Engineer: The target is a translation elongation factor EFTu/EF1A C-terminal domain-containing protein from Bacillota: MLLLEAEIYLHKPSDSASALKNDLETRHIIRPSINFGNDQLFSGDIWALHQEKMFYRGVNYTVLIKMPTIESEAFESIGRFVRPGNSFRIQTGLRVIGTGTIKDYIYEE

The starting antibody Fv is: VH: QITLKESGPTLVKPTQTLTLTCTVSGFSVKNNDVHWIRQPPGKALEWLGVIEWNGKTEYNAAFMSRLTITKDNSKNQVVLTMNNMDPVDTATYYCARDNDFSPALEYWGQGTLVTVSS VL: DIQMTQSPSSLSASVGDRVTITCKASQDIRHNLAWYQQKPGKAPKLLIYDTDNRRTGVPDRFSGSGYGTDFTFTISSLQPEDIATYFCQQYYGLPLTFGQGTKLEIK

Predicted structure:
Amino acid sequence: MLLLEAEIYLHKPSDSASALKNDLETRHIIRPSINFGNDQLFSGDIWALHQEKMFYRGVNYTVLIKMPTIESEAFESIGRFVRPGNSFRIQTGLRVIGTGTIKDYIYEE
Amino acid sequence: QITLKESGPTLVKPTQTLTLTCTVSGFSVKNNDVHWIRQPPGKALEWLGVIEWNGKTEYNAAFMSRLTITKDNSKNQVVLTMNNMDPVDTATYYCARDNDFSPALEYWGQGTLVTVSS
Amino acid sequence: DIQMTQSPSSLSASVGDRVTITCKASQDIRHNLAWYQQKPGKAPKLLIYDTDNRRTGVPDRFSGSGYGTDFTFTISSLQPEDIATYFCQQYYGLPLTFGQGTKLEIK
Repeated sequence: MLLLEAEIYLHKPSDSASALKNDLETRHIIRPSINFGNDQLFSGDIWALHQEKMFYRGVNYTVLIKMPTIESEAFESIGRFVRPGNSFRIQTGLRVIGTGTIKDYIYEE
Repeated sequence: QITLKESGPTLVKPTQTLTLTCTVSGFSVKNNDVHWIRQPPGKALEWLGVIEWNGKTEYNAAFMSRLTITKDNSKNQVVLTMNNMDPVDTATYYCARDNDFSPALEYWGQGTLVTVSS
Repeated sequence: DIQMTQSPSSLSASVGDRVTITCKASQDIRHNLAWYQQKPGKAPKLLIYDTDNRRTGVPDRFSGSGYGTDFTFTISSLQPEDIATYFCQQYYGLPLTFGQGTKLEIK
């Protein structure tokens, strides 16, 4: 399992035509696809760190992203991209809805 | 309250063109995507296509040669046109709105049965 | 196109039973799977999206699990009002495709 601490930014409609039409409530599981830059999409559960009830578009948030489906072979293939300071795209399917920057990570078997 | 309602003919002859109108309330087609789906009697649902909020369309390749989806934002209506109807096209036709974040079909119309018969 | 194969095609169970329905995708769809309930003569109703995320107002007895190609829908304690046909649907890629359904009946 890969656990990321990251800063995320959901695009506003003025940033991107593919932006979400609504802000996201944190009371539901938020499970986008994470693209570290190798065009492989990995599911990740985004959790609020500071009891935010809402992730507004156009606002930066520090979050945890839990990626339990990343196993050792997958982690080896993406390991050079999973480093503090590296960016990633946040997607729903192929639609890019935001970006993030890795602050820290833990990989556990 | 969010509603979608399909209207149009219930009987169509082979080779004729089907035109169905989806009228929506509680949201605008200007700001939301609307899909068309059909279900032949006793069979699985088949996705036909979508018209996006910005007017872009995507069609199922199996139908795209004879399928057109258009909309009128001022009337809050989406229109399905399907050419060259055949008895195998007999189905209940639905319009539906997706979810913004996860494109599952969140709200559905009641459906309208279209029978294609001589 | 991504094929969705659902099993069983029909199922009989008693009130209070645990019911399990499976859905298999012909390729990896990640988490992009929804479950619908459809009663005779009615439109489908979305119950679960993103594999295991219950839509607001859906009772806790409905749950989903899985990832990639193999997915499971569970009713933990069957109620009389749960009589319906249940469908899975993928939205990883276009065209959107559906399972052929599981008809659920009460013994």

All structures and changes in binding discussed here come from computation, not measurement.

The first round combines L:Arg30His and L:His31Asn in CDR-L1 with L:Asp52Ser in CDR-L2 (H: and L: mark the antibody's heavy and light chains, each numbered sequentially). What happens?

Analyst: The variant is predicted to bind far worse. Originally, L:Arg30 hydrogen-bonds to the backbone of target Leu41, L:His31 lies against target Arg31, Pro32 and Ser43 with hydrogen bonds to Ser43 and the Arg31 backbone, and L:Asp52 forms a salt bridge with that arginine. The variant cannot be placed reliably, and no single mutation can be blamed. The starting design stays.

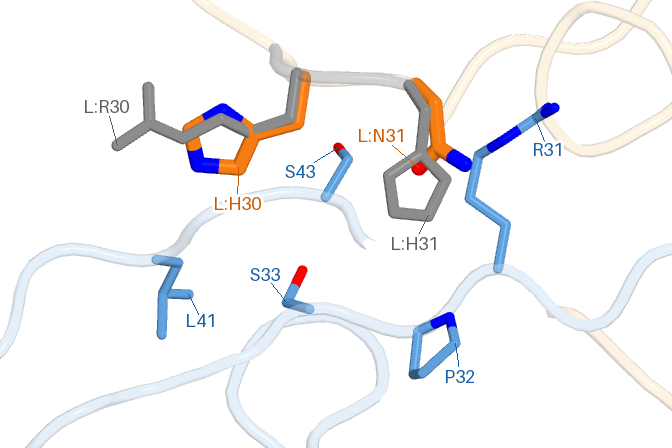
L:His31Asn and L:Arg30His are overlaid on the earlier pose, with old side chains gray, new ones orange, and target Arg31, Pro32, Leu41 and Ser43 blue. Throughout, dashed lines are the polar contacts of just the one model drawn; the text follows the consensus of the predictions, so the two can differ.

Engineer: What about H:Phe101Leu and H:Ser102Thr in CDR-H3, with L:Asn53Asp in CDR-L2?

Analyst: Predicted binding is reduced, so the set is dropped. H:Phe101 occupies a largely hydrophobic pocket formed by target Leu20, Leu24, Ile30, Arg31, Pro32 and Ile97. H:Ser102 only grazes target Thr92, and L:Asn53 hydrogen-bonds to the backbone of target Ile29. The new contacts are uncertain, leaving the cause unresolved.

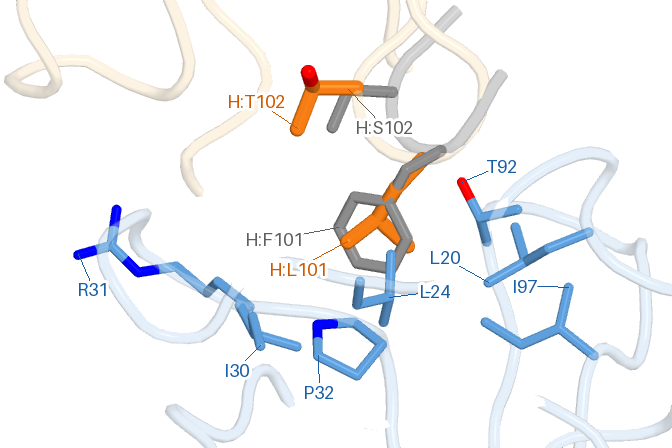
H:Phe101Leu and H:Ser102Thr are shown with target Leu20, Leu24, Ile30 and Thr92.

Engineer: How does L:Asp50Gly in CDR-L2 fare?

Analyst: It is predicted to impair binding and is not kept. The backbone of L:Asp50 hydrogen-bonds to target Arg31. Glycine could in principle do the same, so its flexibility may be loosening the loop, though there is no dependable pose to confirm that.

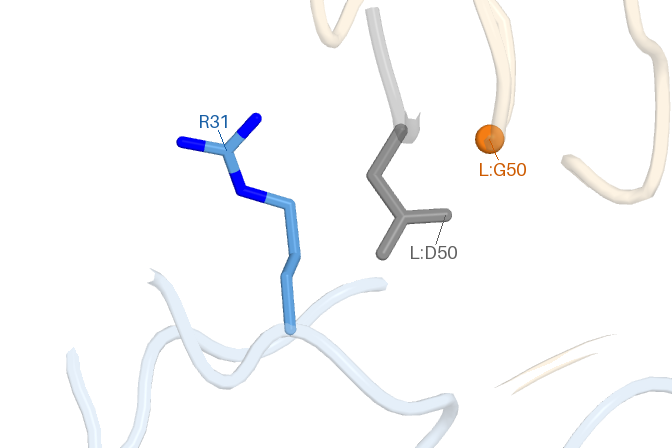
L:Asp50Gly is shown beside target Arg31.

Engineer: And L:Asp52Tyr, in the same loop?

Analyst: This variant is predicted to bind worse, so aspartate stays. The ring's position is uncertain, but a neutral tyrosine cannot replace the salt bridge to target Arg31, which probably contributes to the loss.

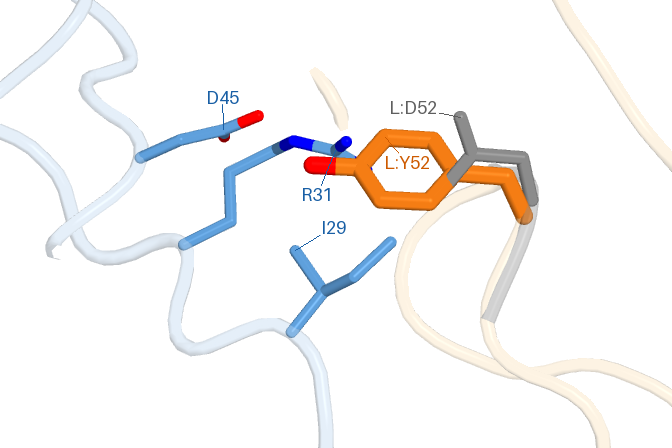
L:Asp52Tyr is overlaid on the earlier pose near target Ile29, Arg31 and Asp45.

Engineer: What does H:Phe101Tyr do?

Analyst: Predicted binding is reduced, and the mutation is set aside. Tyrosine adds a hydroxyl to a ring surrounded by target residues such as Leu20, Leu24 and Ile30. No clear pose emerges, but the extra length and polarity plausibly suit that pocket poorly.

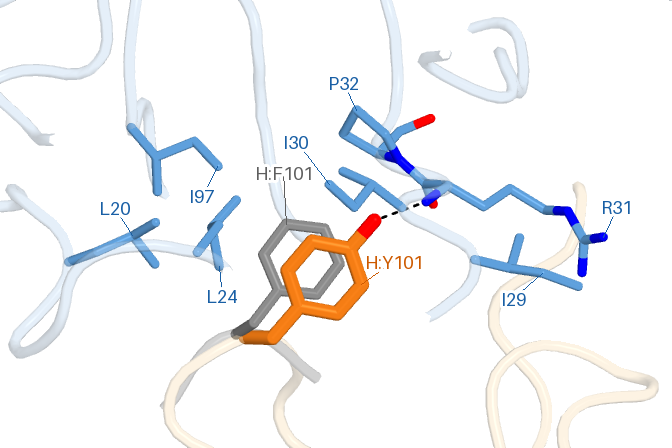
H:Phe101Tyr is shown among target Leu20, Leu24, Ile30 and Ile97.

Engineer: What comes of L:Asp52Glu?

Analyst: It is predicted to impair binding, leaving the start as the best design so far. Glutamate retains the charge that pairs with target Arg31 but is one carbon longer. Its contacts are unresolved, yet the result suggests that reach matters as well as charge.

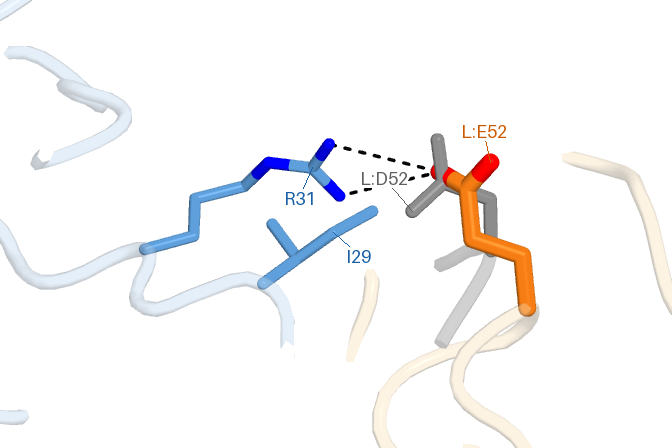
L:Asp52Glu is shown with target Ile29 and Arg31.

Engineer: The next round combines H:Asp33Asn in CDR-H1 with H:Asp100Leu and H:Phe101Leu in CDR-H3. How does it compare?

Analyst: It is predicted to bind far worse and is discarded. H:Asp33 forms a salt bridge with target Lys21. H:Asp100 pairs with target Lys21 and Arg95, and hydrogen-bonds to the target loop at Lys21 and Asn22. Removing both negative charges is a likely cause, but the pocket residue changes too, and the variant has no trustworthy placement.

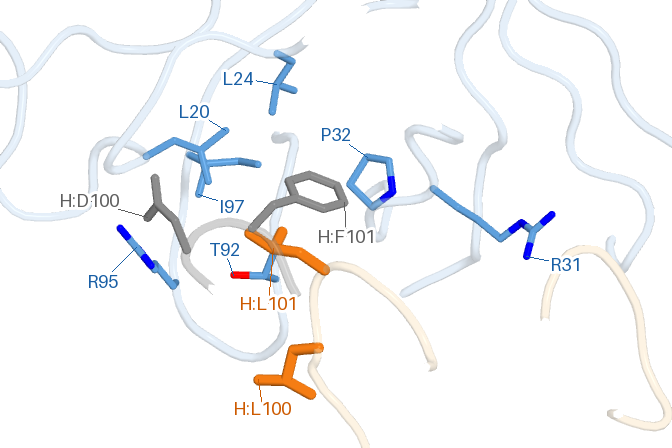
H:Phe101Leu and H:Asp100Leu are shown with target Leu20, Leu24, Thr92 and Arg95.

Engineer: What about L:Arg30His alone?

Analyst: Predicted binding is improved, making this the best design so far. Histidine preserves the hydrogen bond to the backbone of target Leu41 and also rests against that residue. L:Tyr92 in CDR-L3 gains contact with the same leucine. A compact ring seems to cover this hydrophobic spot better than a long, charged arginine. The first round's loss therefore probably involves its other mutations.

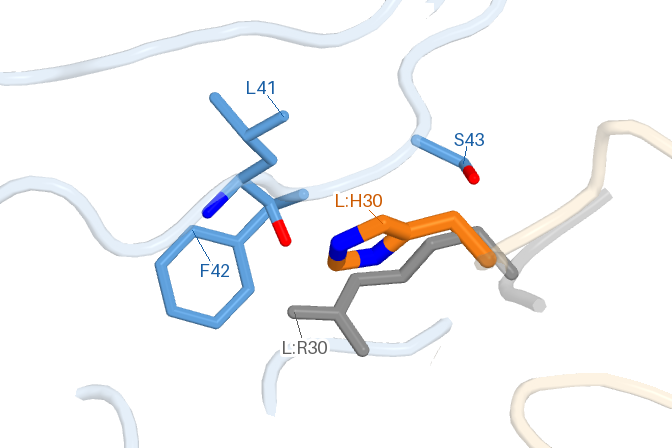
L:Arg30His is shown beside target Leu41, Phe42 and Ser43.

Engineer: With L:His30 carried forward, what does H:Asp33Trp do?

Analyst: It is predicted to impair binding severely and is dropped. A bulky, neutral ring replaces the acid that pairs with target Lys21. Lost attraction and crowding are both possible, and the modelled complex is too uncertain to separate them.

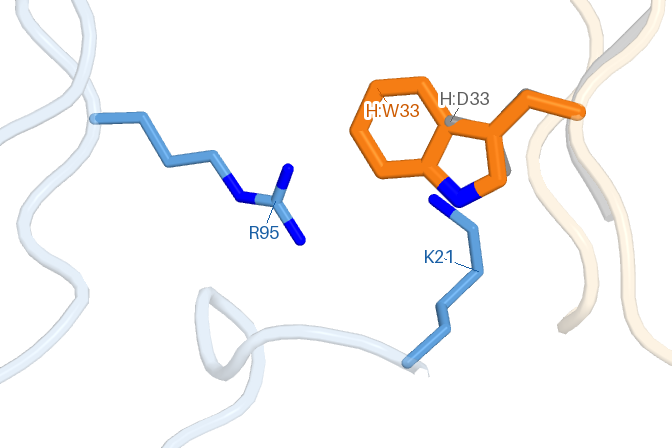
H:Asp33Trp is overlaid on the earlier pose near target Lys21 and Arg95.

Engineer: And L:Asp52Trp?

Analyst: Predicted binding is greatly reduced, so L:Asp52 remains. Tryptophan gives up the salt bridge to target Arg31, and its own contacts cannot be assigned. Together with the tyrosine and glutamate results, this points to a preference for a short acid.

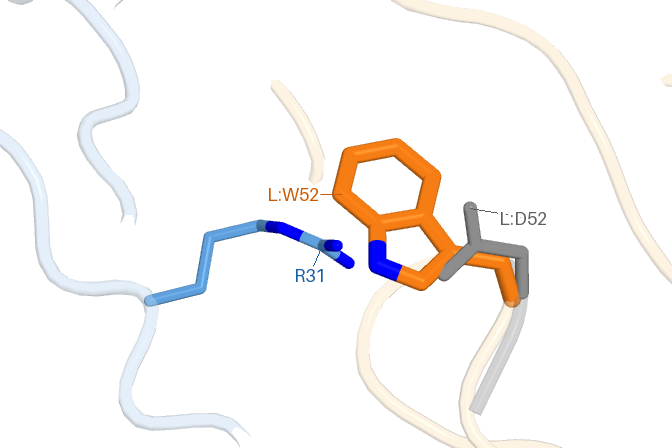
L:Asp52Trp is overlaid on the earlier pose beside target Arg31.

Engineer: How do H:Asn32Met and H:Asp33Leu in CDR-H1 fare with L:Tyr92Val in CDR-L3?

Analyst: The combination is predicted to bind far worse and is not retained. Beforehand, H:Asn32 just brushes target Lys21, H:Asp33 pairs with its charge, and L:Tyr92 covers target Leu41, Gly93 and Leu94. No reliable arrangement emerges afterwards. Losing the salt bridge would fit the other H:Asp33 variants, although this round does not isolate it.

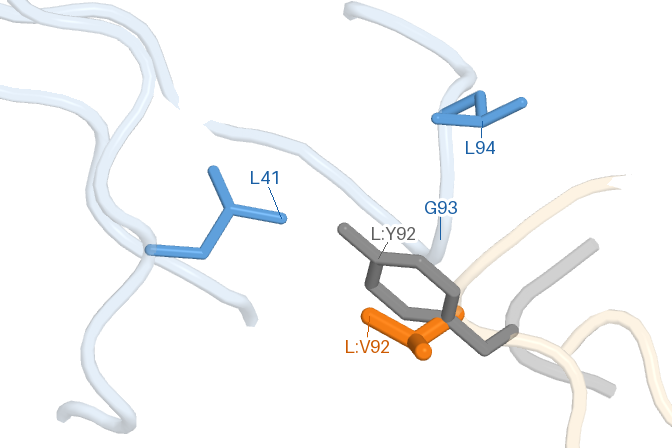
L:Tyr92Val is shown with target Leu41, Gly93 and Leu94.

Engineer: What is the result of H:Phe101Arg?

Analyst: Predicted binding is sharply reduced, and the mutation is rejected. Phenylalanine sits among mostly nonpolar target side chains, where burying a positive charge would probably be costly. That is an inference from the old contacts, since arginine's placement is unclear.

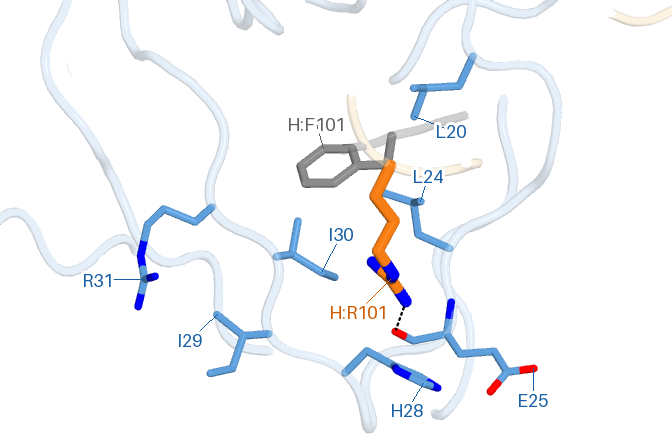
H:Phe101Arg is shown with target Leu20, Leu24, Glu25, His28 and Ile30.

Engineer: What about its neighbor, with H:Asp100Thr?

Analyst: That variant is predicted to bind much worse, so aspartate stays. Threonine can form hydrogen bonds, but not the salt bridges to target Lys21 and Arg95. Even without a settled pose, this single mutation suggests that the carboxylate's network is central to the interface.

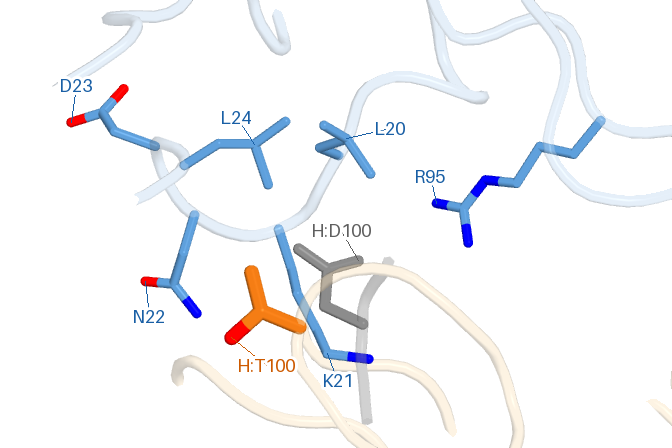
H:Asp100Thr is shown with target Leu20, Lys21, Asn22 and Arg95.

Engineer: How does H:Phe101Trp compare?

Analyst: It is predicted to impair binding greatly and is left out. Tryptophan is aromatic and largely hydrophobic, like the residue it replaces, so the likelier problem is fitting a larger ring between target Leu20, Leu24 and Ile30. The structure is too doubtful to establish a clash.

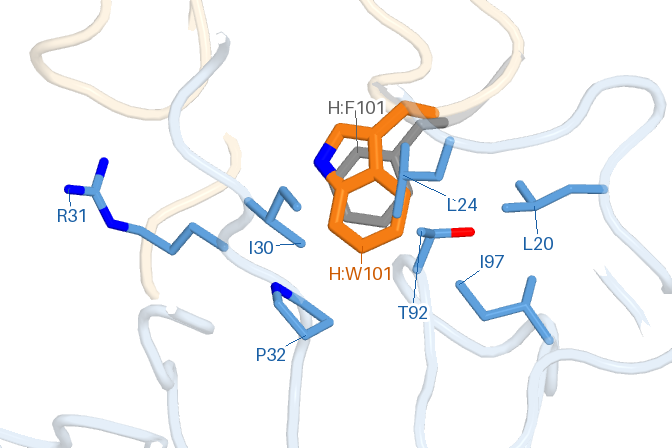
H:Phe101Trp is shown among target Leu20, Leu24, Ile30 and Pro32.

Engineer: What happens with L:Tyr92Leu?

Analyst: It is predicted to bind better and becomes the best design so far. Tyrosine touches target Leu41, Gly93 and Leu94, whereas leucine keeps only Gly93. Elsewhere, framework residue L:Tyr67 gains a hydrogen bond to the backbone of target Ser43. The light chain may settle a little differently, but the local contacts do not explain the gain.

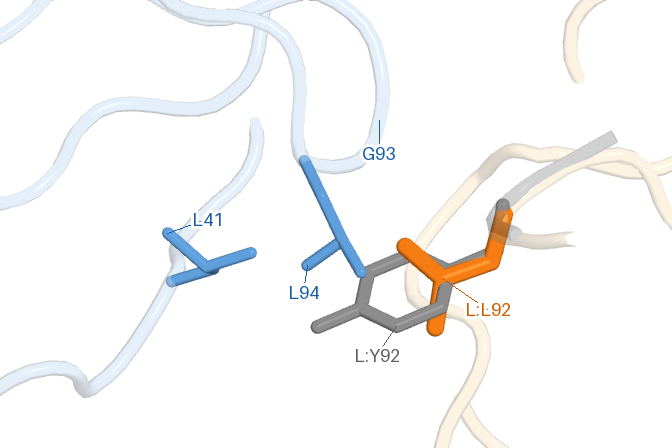
L:Tyr92Leu is shown beside target Leu41, Gly93 and Leu94.

Engineer: On that design, what does L:Asn53His do?

Analyst: Predicted binding is essentially unchanged, so asparagine stays. In this design L:Asn53 only skims target Ile29 and Arg31, and histidine does likewise, apparently adding nothing useful.

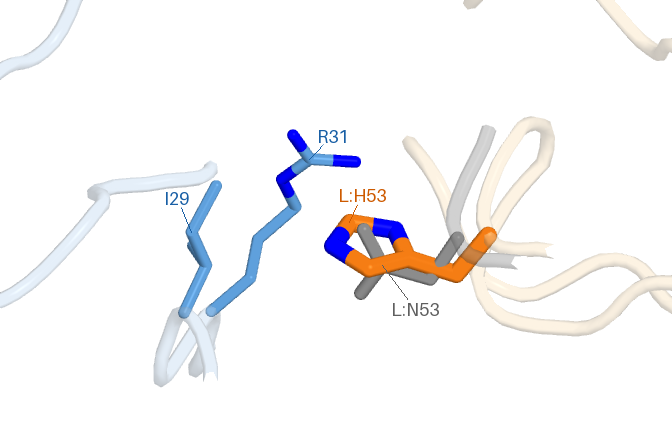
L:Asn53His is shown with target Ile29 and Arg31.

Engineer: What about H:Phe101Leu and L:Asn53Leu, together with the reversion L:Leu92Tyr?

Analyst: Together they are predicted to improve binding, and all are carried forward. H:Leu101 keeps contact with target Leu20, Leu24 and Ile30, and its backbone still hydrogen-bonds to Thr92, though it no longer reaches Arg31, Pro32 or Ile97. L:Leu53 now nestles against target Ile29 and Arg31, which asparagine hardly reaches. L:Tyr92 regains target Leu41 and Leu94 and adds a backbone-to-backbone hydrogen bond with the latter. Target Lys21 also gains packing from H:Asp33 and a salt bridge from H:Asp98.

L:Leu53 plausibly suits the isoleucine and the arginine's nonpolar stem, but no mutation earns the credit alone. H:Phe101Leu also appears in earlier combinations predicted to bind worse, so its companions matter.

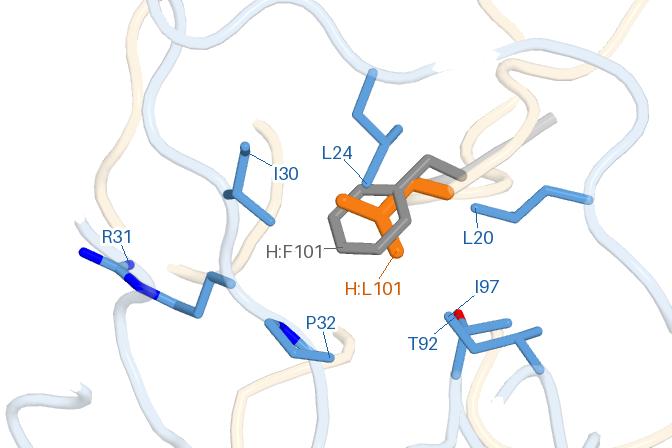
H:Phe101Leu is shown among target Leu20, Leu24, Ile30 and Thr92.

Engineer: And H:Leu101Asp from there?

Analyst: Predicted binding is greatly reduced, so leucine stays. Aspartate retains the backbone hydrogen bond to target Thr92 and still touches Leu24, but loses Leu20 and Ile30. Since the side chains are similar in shape, the likely cost is placing a charge in a hydrophobic pocket while filling less of it.

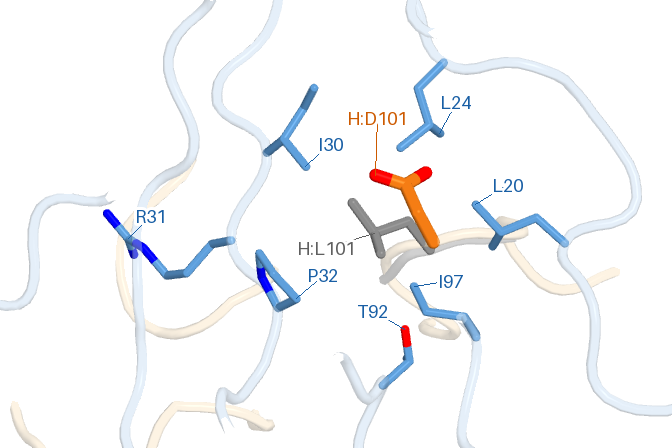
H:Leu101Asp is shown with target Leu20, Leu24, Ile30 and Thr92.

Engineer: Which design is best overall?

Analyst: The one that differs from the start by H:Phe101Leu, L:Arg30His and L:Asn53Leu. It has a confidently modelled interface and is predicted to bind far better than the start: VH: QITLKESGPTLVKPTQTLTLTCTVSGFSVKNNDVHWIRQPPGKALEWLGVIEWNGKTEYNAAFMSRLTITKDNSKNQVVLTMNNMDPVDTATYYCARDNDLSPALEYWGQGTLVTVSS VL: DIQMTQSPSSLSASVGDRVTITCKASQDIHHNLAWYQQKPGKAPKLLIYDTDLRRTGVPDRFSGSGYGTDFTFTISSLQPEDIATYFCQQYYGLPLTFGQGTKLEIK

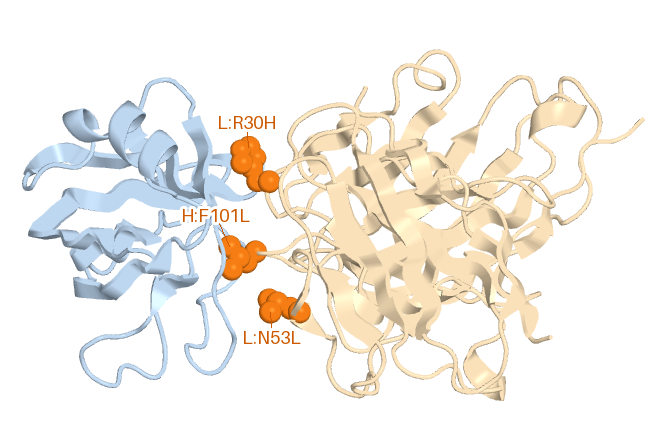
The whole final complex shows the target in pale blue and the binder in pale orange, with side chains that differ from the start as orange spheres.

Engineer: What does this target want from a binder?

Analyst: The predictions favor short acids facing its positive charges: H:Asp33 and H:Asp98 at target Lys21, H:Asp100 at Lys21 and Arg95, and L:Asp52 at Arg31. They also favor a moderately sized nonpolar side chain at H:101, with leucine in the best design, for the pocket around target Leu20, Leu24 and Ile30.

On the light chain, the favored arrangement puts L:His30 against target Leu41, L:His31 by Pro32 and Ser43, and L:Leu53 against Ile29 and Arg31. L:92 accommodates leucine or tyrosine near target Gly93.

The predictions argue against removing the acids at H:33 or H:100, replacing L:Asp52 even with glutamate, putting glycine at L:50, or giving H:101 a charge or a side chain larger than phenylalanine.